User: What surface of the target does this binder cover? The target is an RNA-binding protein from Rhodoferax, and the design is an 82-residue minibinder.

Target sequence: MQSFELTSHMLTMGGAFYPTGYVFAMFPSLEDAQQVVKRLPTEKHDKPTMLLPAEAVLGQLVHTLGAADTPLPSVGTEGATVRQYAELASKGHCALMVHAPNAKDTEAVMEVVRSVPFSCARKYRTLVIEDLT

Starting binder: RKYDFFLNAGTAEADLEAFLKDDDKEFRKVVKAAIYAVKAFKKSHPLNGSDRFKISLEQMGKFFRAEIELFGNIYYMEVEVN

Structure prediction before any mutation:
Amino acid sequence: MQSFELTSHMLTMGGAFYPTGYVFAMFPSLEDAQQVVKRLPTEKHDKPTMLLPAEAVLGQLVHTLGAADTPLPSVGTEGATVRQYAELASKGHCALMVHAPNAKDTEAVMEVVRSVPFSCARKYRTLVIEDLT
Amino acid sequence: RKYDFFLNAGTAEADLEAFLKDDDKEFRKVVKAAIYAVKAFKKSHPLNGSDRFKISLEQMGKFFRAEIELFGNIYYMEVEVN
Repeated sequence: MQSFELTSHMLTMGGAFYPTGYVFAMFPSLEDAQQVVKRLPTEKHDKPTMLLPAEAVLGQLVHTLGAADTPLPSVGTEGATVRQYAELASKGHCALMVHAPNAKDTEAVMEVVRSVPFSCARKYRTLVIEDLT
Repeated sequence: RKYDFFLNAGTAEADLEAFLKDDDKEFRKVVKAAIYAVKAFKKSHPLNGSDRFKISLEQMGKFFRAEIELFGNIYYMEVEVN
């Protein structure tokens, strides 16, 4: 299992969490996430699957909310998504980040994710988030 | 499947048109619907180029349901493509 560490490539210029090219999926338990990792195809060499335990979501992703949200009203922001992740993490849910740069890879990942209980799933494309839940 | 696009009004159409080169056929259909919805929305809602908005699209059979969120308001339209 690889430790998650938030890097600048996972952020927008404004500091919002935006892992372009990845499926981000959350699961009620670590065991559910581990089953998905076991069932996934062989990982790409330079883009490993990353596991985020609940404390990583709460400790690393939540701080991006201050950079993404403003006190003024704004159109739907990436922050609303991270707030959902934080709420699930506060209940013990964990996450996987799986590199899936195209539709075929995305569907392959989601076939595995849907084979276990999962809480939410999203694909991050440039300027576009797909809700796969 | 729902798609959320995060756009600036001044570049929205150019950014969307660039997505028409994507090799994902289903995504291109969504992008075409988004272009139509953005153009229709701008005709009735003048925007500054720096205004940010979200447009969400979901396929509902032969048409797309488009939802535009701007300044805390939500606007709906239905778009048929192809």

Reply: It covers a strand near the target's C-terminus and the surface around it. The binder's first strand pairs with the backbone of target Leu127, Ile129 and Asp131, its aromatic side chains gather at target Val128, and an acidic loop meets target Arg125. All structures and binding effects here, however plausible, are computed rather than measured.

User: What happens with binder lysine 2 to isoleucine and glutamate 69 to arginine?

Reply: Lys2 shares a backbone hydrogen bond with target Asp131, and Glu69, in the third strand, grazes target Val75. The mutant ranks far worse than the parent, meaning the best design so far. It has no reliable placement on the target, so the contacts cannot show which replacement is responsible.

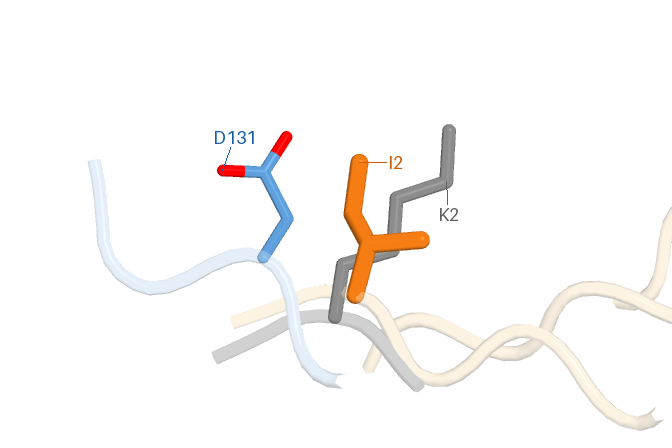
Lysine 2 to isoleucine beside target Asp131, with the old side chain gray, the new one orange and target residues blue. The close-ups each come from a single predicted structure, whose polar contacts are dashed; some don't hold up in repeat predictions, and the text doesn't count them.

User: And arginine 1 to leucine?

Reply: Arg1, at the binder's tip, lies near the like charge of target Arg114. Predicted binding is greatly reduced, and the binder's position becomes uncertain. Removing a possible repulsion is apparently not enough, and a hydrophobic side chain may suit this charged area poorly.

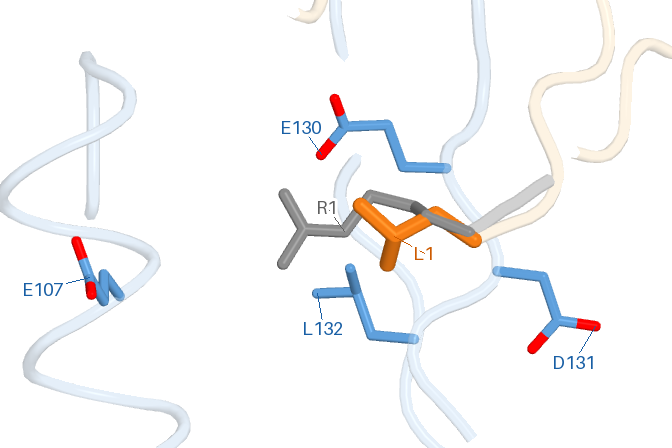
Arginine 1 to leucine, with target Glu107, Glu130, Asp131 and Leu132.

User: What about arginine 52 to glutamate?

Reply: Arg52, in the binder's second strand, only brushes target Glu78. This mutant ranks better and becomes the parent. Glu52 rests against target Leu72 and Pro73 and hydrogen-bonds to the backbone and side chain of Ser74, while binder Asp15 leaves target Leu127. The carboxylate probably anchors this target loop by accepting hydrogen bonds, which arginine's side chain cannot do.

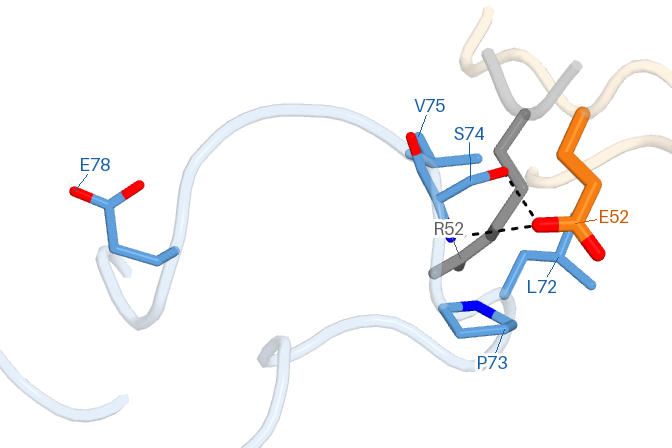
Arginine 52 to glutamate, with target Leu72, Pro73, Ser74 and Glu78.

User: How does aspartate 24 to serine fare?

Reply: Asp24, in the binder's acidic loop, touches target Ala103 and forms a salt bridge with Arg125, near the like charge of Glu130. The replacement is disfavored by the calculation. Ser24 hardly reaches Ala103, and target Glu130 loses the packing from binder Arg1 and the hydrogen bond from binder Tyr3 that it has in this parent. Losing the salt bridge probably outweighs any relief from repulsion.

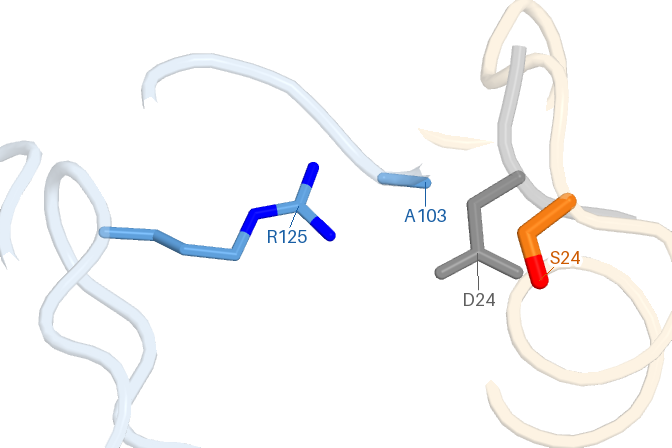
Aspartate 24 to serine, with target Ala103 and Arg125.

User: And aspartate 4 to threonine with tyrosine 36 to isoleucine?

Reply: Asp4 pairs with the backbone of target Ile129, while Tyr36, in the second helix, has no lasting target contact. The pair is predicted to strengthen binding, and both are carried forward. Thr4 keeps the pairing, binder Phe6 gains contact with target Glu78, and binder Tyr3 loses its hydrogen bond to target Glu130. Threonine's preference for strands may contribute, but neither replacement is tested alone.

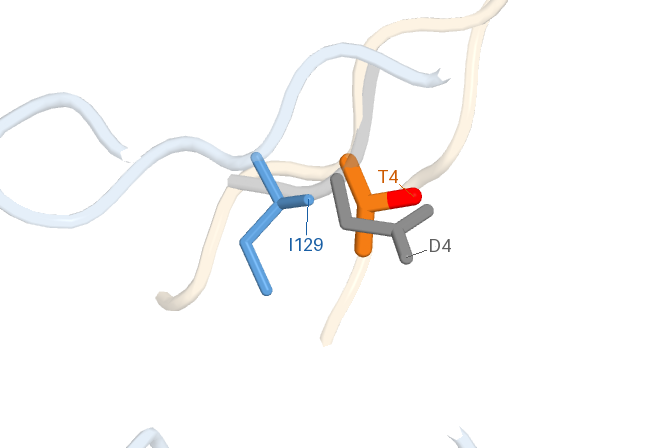
Aspartate 4 to threonine beside target Ile129.

User: What does lysine 2 to tyrosine do?

Reply: In this parent, Lys2 lies against target Asp131 as well as bonding to its backbone. The replacement is expected to hurt considerably. Tyr2 retains both contacts, binder Tyr3 regains its bond to target Glu130, and binder Phe6 loses target Val75. Those shifts explain little, though a positive charge beside Asp131 may matter.

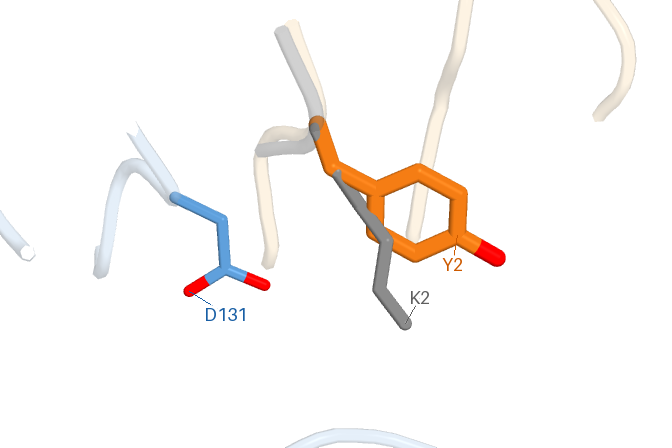
Lysine 2 to tyrosine beside target Asp131.

User: How about lysine 2 to arginine with tyrosine 3 to phenylalanine?

Reply: Lys2 meets target Asp131, and Tyr3 lies against target Val128 and Glu130. The calculation strongly disfavors this mutant. Both new residues keep those contacts, but binder Arg1 loses its salt bridge to target Glu107 and its packing on Glu130, moving from near target Arg114 toward Arg125. That shift may be the cost, though this pair alone cannot assign it to either replacement.

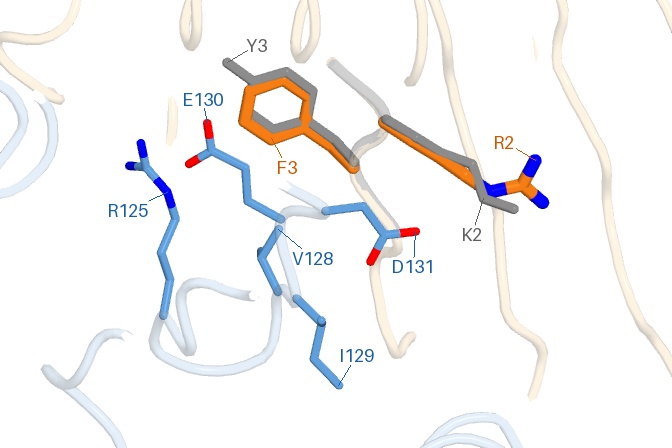
Lysine 2 to arginine and tyrosine 3 to phenylalanine, with target Arg125, Val128, Glu130 and Asp131.

User: And phenylalanine 19 to methionine with phenylalanine 71 to lysine?

Reply: Phe19, in the binder's first helix, sits against target Val128, and Phe71, in a loop, skims target Pro73. Predicted binding is essentially unchanged, so the parent stays. Met19 reaches target Leu127 as well as Val128, and Lys71 remains marginal. Flexible, hydrophobic methionine seems able to stand in for the ring.

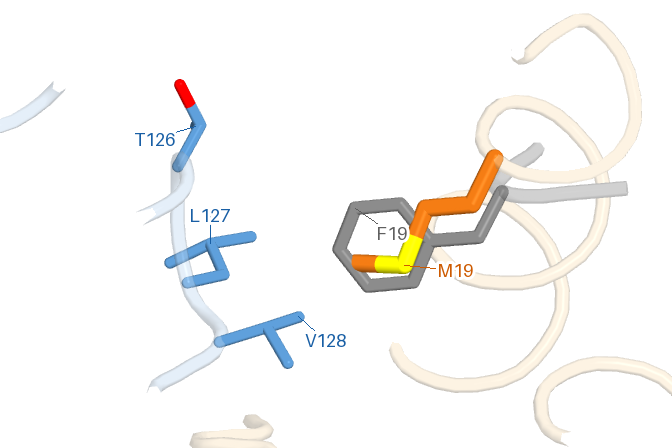
Phenylalanine 19 to methionine, with target Thr126, Leu127 and Val128.

User: What about tyrosine 3 to phenylalanine with arginine 65 to aspartate?

Reply: Tyr3 contacts target Val128 and Glu130, whereas Arg65, in the third strand, has no consistent partner on the target. The mutant ranks far worse. Phe3 packs as tyrosine does, but binder Arg1 again leaves target Glu107, which casts suspicion on the replacement at position 3.

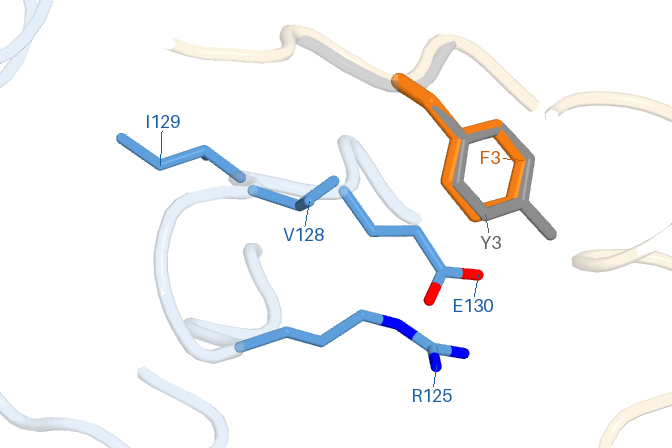
Tyrosine 3 to phenylalanine, with target Arg125, Val128, Ile129 and Glu130.

User: And tyrosine 3 to phenylalanine alone?

Reply: This removes only the hydroxyl from the ring lying on target Val128 and Glu130. It is predicted to weaken binding sharply. The ring keeps its contacts and binder Arg1 shifts as before, so this replacement is enough to account for both paired results. The hydroxyl may help organize the nearby charges, although it has no steady hydrogen bond to Glu130 in the parent.

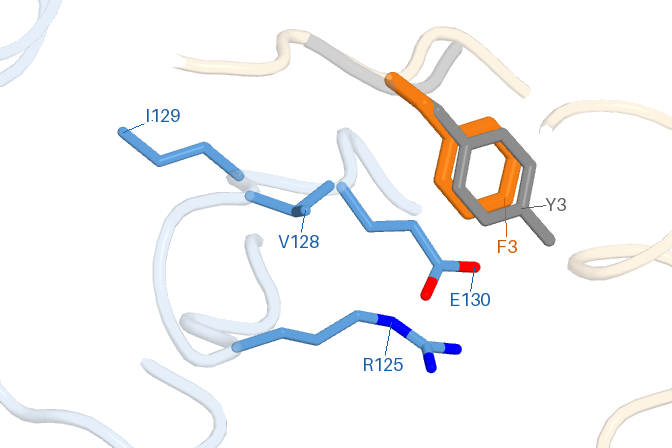
Tyrosine 3 to phenylalanine, with target Arg125, Val128 and Glu130.

User: How do phenylalanine 19 to leucine and aspartate 24 to tryptophan fare together?

Reply: Phe19 touches target Val128, and Asp24 meets target Ala103 and Arg125. Predicted binding is much reduced. Leu19 only grazes target Thr126 and Val128, while Trp24 keeps Ala103 but cannot form the salt bridge. Binder Phe6 also loses packing against target Val75 and Leu127. Either replacement could be costly.

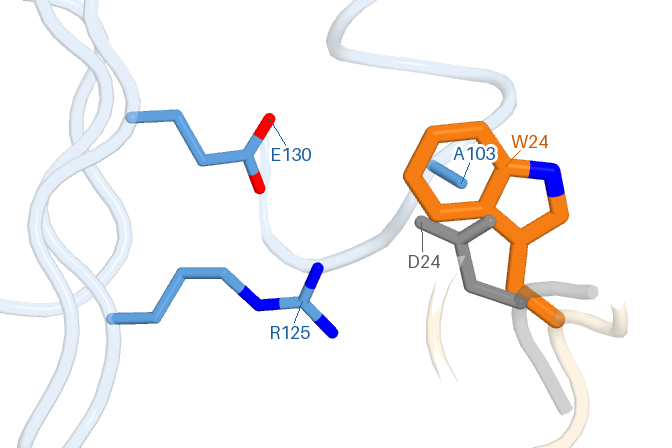
Aspartate 24 to tryptophan, with target Ala103, Arg125 and Glu130.

User: What of lysine 2 to arginine with phenylalanine 6 to methionine?

Reply: Lys2 contacts target Asp131. Phe6 spans target Ser74, Val75, Glu78, Leu127 and Ile129, and bonds to the backbone of Leu127. This mutant ranks much worse. Arg2 keeps lysine's contacts, while Met6 stays on the target strand and reaches Tyr18 but gives up Ser74, Val75 and Glu78. Losing that loop is a plausible cause, although Arg2 may contribute.

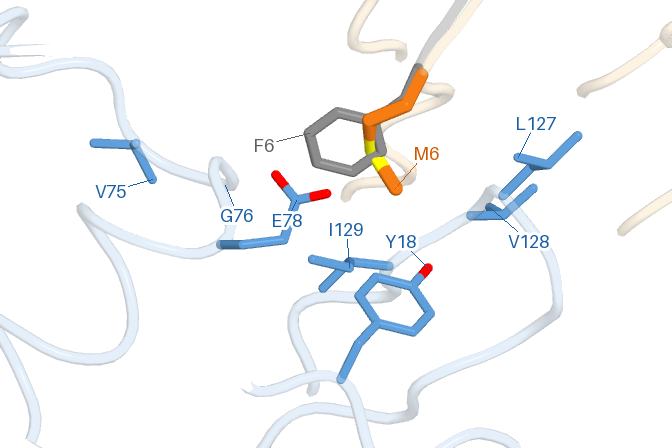
Phenylalanine 6 to methionine, with target Tyr18, Val75, Glu78, Leu127 and Ile129.

User: And phenylalanine 19 to isoleucine?

Reply: Phe19 rests on target Val128. The replacement is expected to hurt. Ile19 makes only glancing contact with target Thr126 and Val128, and binder Phe6 loses its packing against target Leu127. Like leucine, branched isoleucine probably lacks the reach of phenylalanine or methionine.

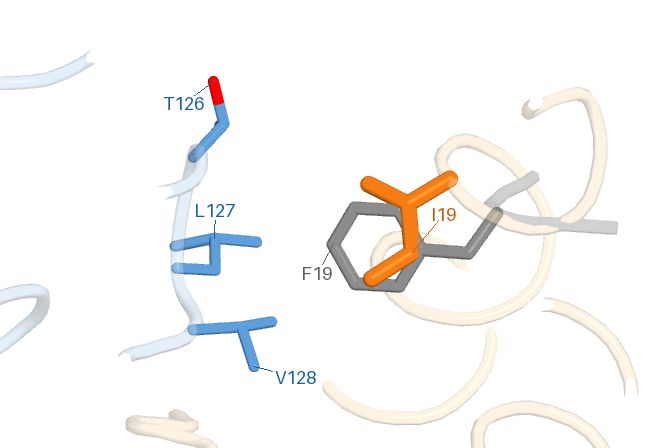
Phenylalanine 19 to isoleucine, with target Thr126, Leu127 and Val128.

User: What happens with arginine 1 to glutamine?

Reply: In this parent, Arg1 forms salt bridges with target Glu107 and Glu130 and lies against Leu132, still near Arg114. The mutant is strongly disfavored by the calculation. Gln1 offers just a hydrogen bond to Glu130, which probably fails to make up for the lost charge pairing and packing in this setting.

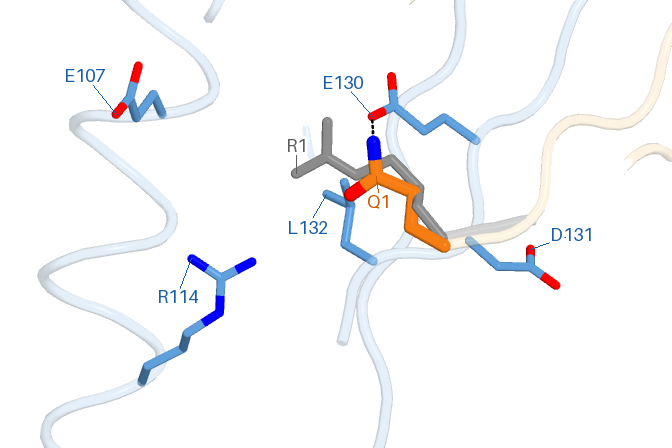
Arginine 1 to glutamine, with target Glu107, Arg114, Glu130 and Leu132.

User: And arginine 1 to glycine with threonine 4 to aspartate?

Reply: Arg1 holds those same salt bridges, and Thr4 pairs with target Ile129. Predicted binding is about the same, and the parent is kept. Gly1 merely brushes target Asp131, and Asp4 preserves the pairing. Binder Phe6 loses packing, but binder Tyr3 bonds to target Glu130, binder Phe19 reaches target Leu127, and binder Asp23 bonds to the backbone of target Ala103. These gains may compensate, so arginine is not indispensable in every context.

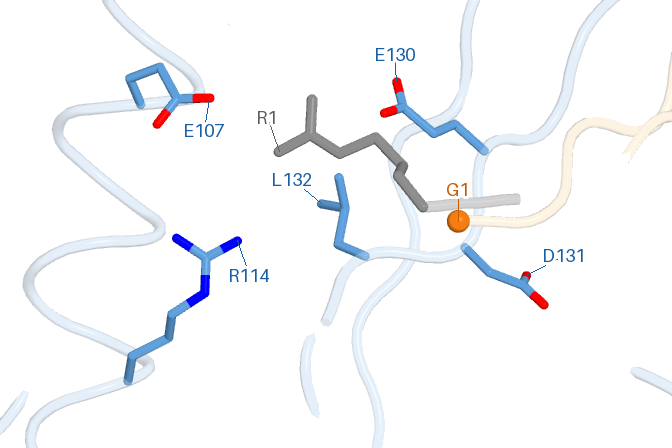
Arginine 1 to glycine, with target Glu107, Glu130 and Asp131.

User: How about phenylalanine 6 to tyrosine with phenylalanine 71 to tryptophan?

Reply: Phe6 sits between the target's strand and its Ser74 loop, and Phe71 skims target Pro73. The pair is predicted to weaken binding greatly. Tyr6 keeps its backbone bond but loses packing against target Ser74 and Leu127, while Trp71 grazes target Leu72. The added hydroxyl may fit poorly, though its effect cannot be separated from the tryptophan's.

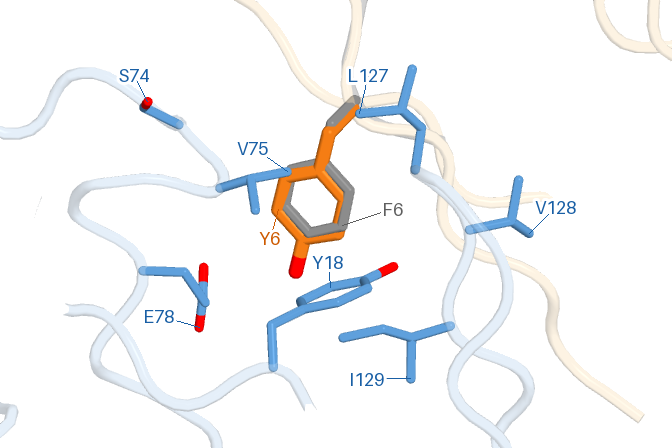
Phenylalanine 6 to tyrosine, with target Ser74, Val75, Glu78, Leu127 and Ile129.

User: And threonine 4 to isoleucine with phenylalanine 27 to tryptophan?

Reply: Thr4 bonds to the backbone of target Ile129, and Phe27, in the second helix, lies against target Arg125 and Val128. The mutant ranks far below the parent. Ile4 adds packing on target Thr77 and Ile129, and Trp27 keeps its neighbors, but binder Asp24 loses its salt bridge to Arg125. The larger ring may disturb that pairing, although either replacement could be responsible.

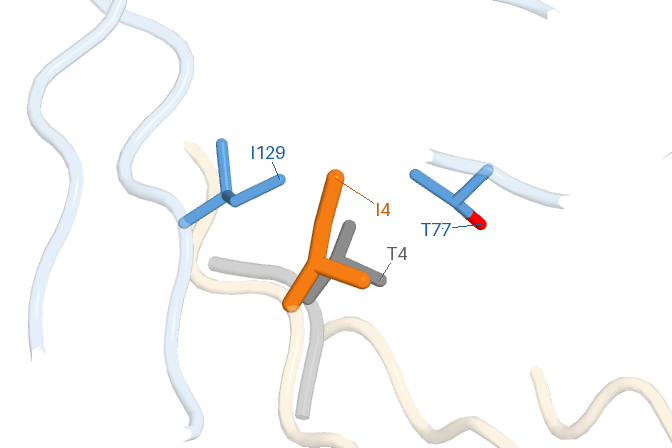
Threonine 4 to isoleucine, with target Thr77 and Ile129.

User: What does tyrosine 3 to glutamine do?

Reply: Tyr3 covers target Val128 and Glu130. Predicted binding is severely reduced, and no dependable bound arrangement emerges. Taken with the phenylalanine result, this suggests that the position needs both a ring and a polar tip.

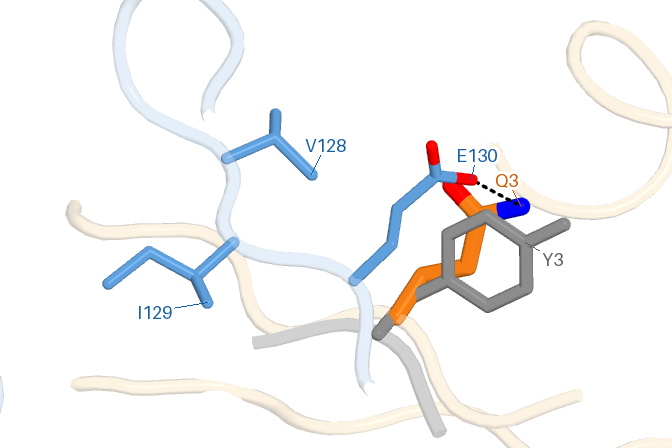
Tyrosine 3 to glutamine, with target Val128, Ile129 and Glu130.

User: Which design is best overall?

Reply: The one carrying arginine 52 to glutamate, aspartate 4 to threonine and tyrosine 36 to isoleucine. It ranks far better than the start, and its interface is predicted with confidence. Glu52's contacts with the target loop are not among the steady ones in this final model, so that explanation remains tentative.

Final binder: RKYTFFLNAGTAEADLEAFLKDDDKEFRKVVKAAIIAVKAFKKSHPLNGSDEFKISLEQMGKFFRAEIELFGNIYYMEVEVN

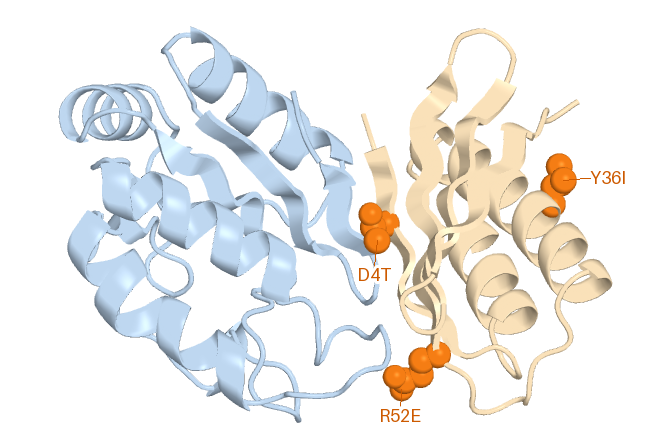
The whole final complex, with the target pale blue, the binder pale orange and side chains that differ from the start as orange spheres.

User: So what does this target want from a binder?

Reply: The predictions favor a strand whose positions 2, 4 and 6 pair with target Asp131, Ile129 and Leu127. Along it they prefer lysine at 2, tyrosine at 3 and phenylalanine at 6, where the ring also reaches the neighboring target loop. Binder Tyr3, Phe5, Phe19 and Phe27 surround target Val128, and position 19 seems to need a hydrophobic side chain with good reach.

Around that core, they favor binder Asp22 and Asp24 facing target Arg125, glutamate at 52, and Thr4 together with Ile36. Binder Arg1 suits target Glu107 and Glu130, although glycine is tolerated alongside Asp4.

They argue against leucine or glutamine at 1, tyrosine at 2, phenylalanine or glutamine at 3, isoleucine at 19 and losing the acid at 24. Replacing Phe6 or enlarging Phe27 also looks risky, though that evidence comes only from paired replacements.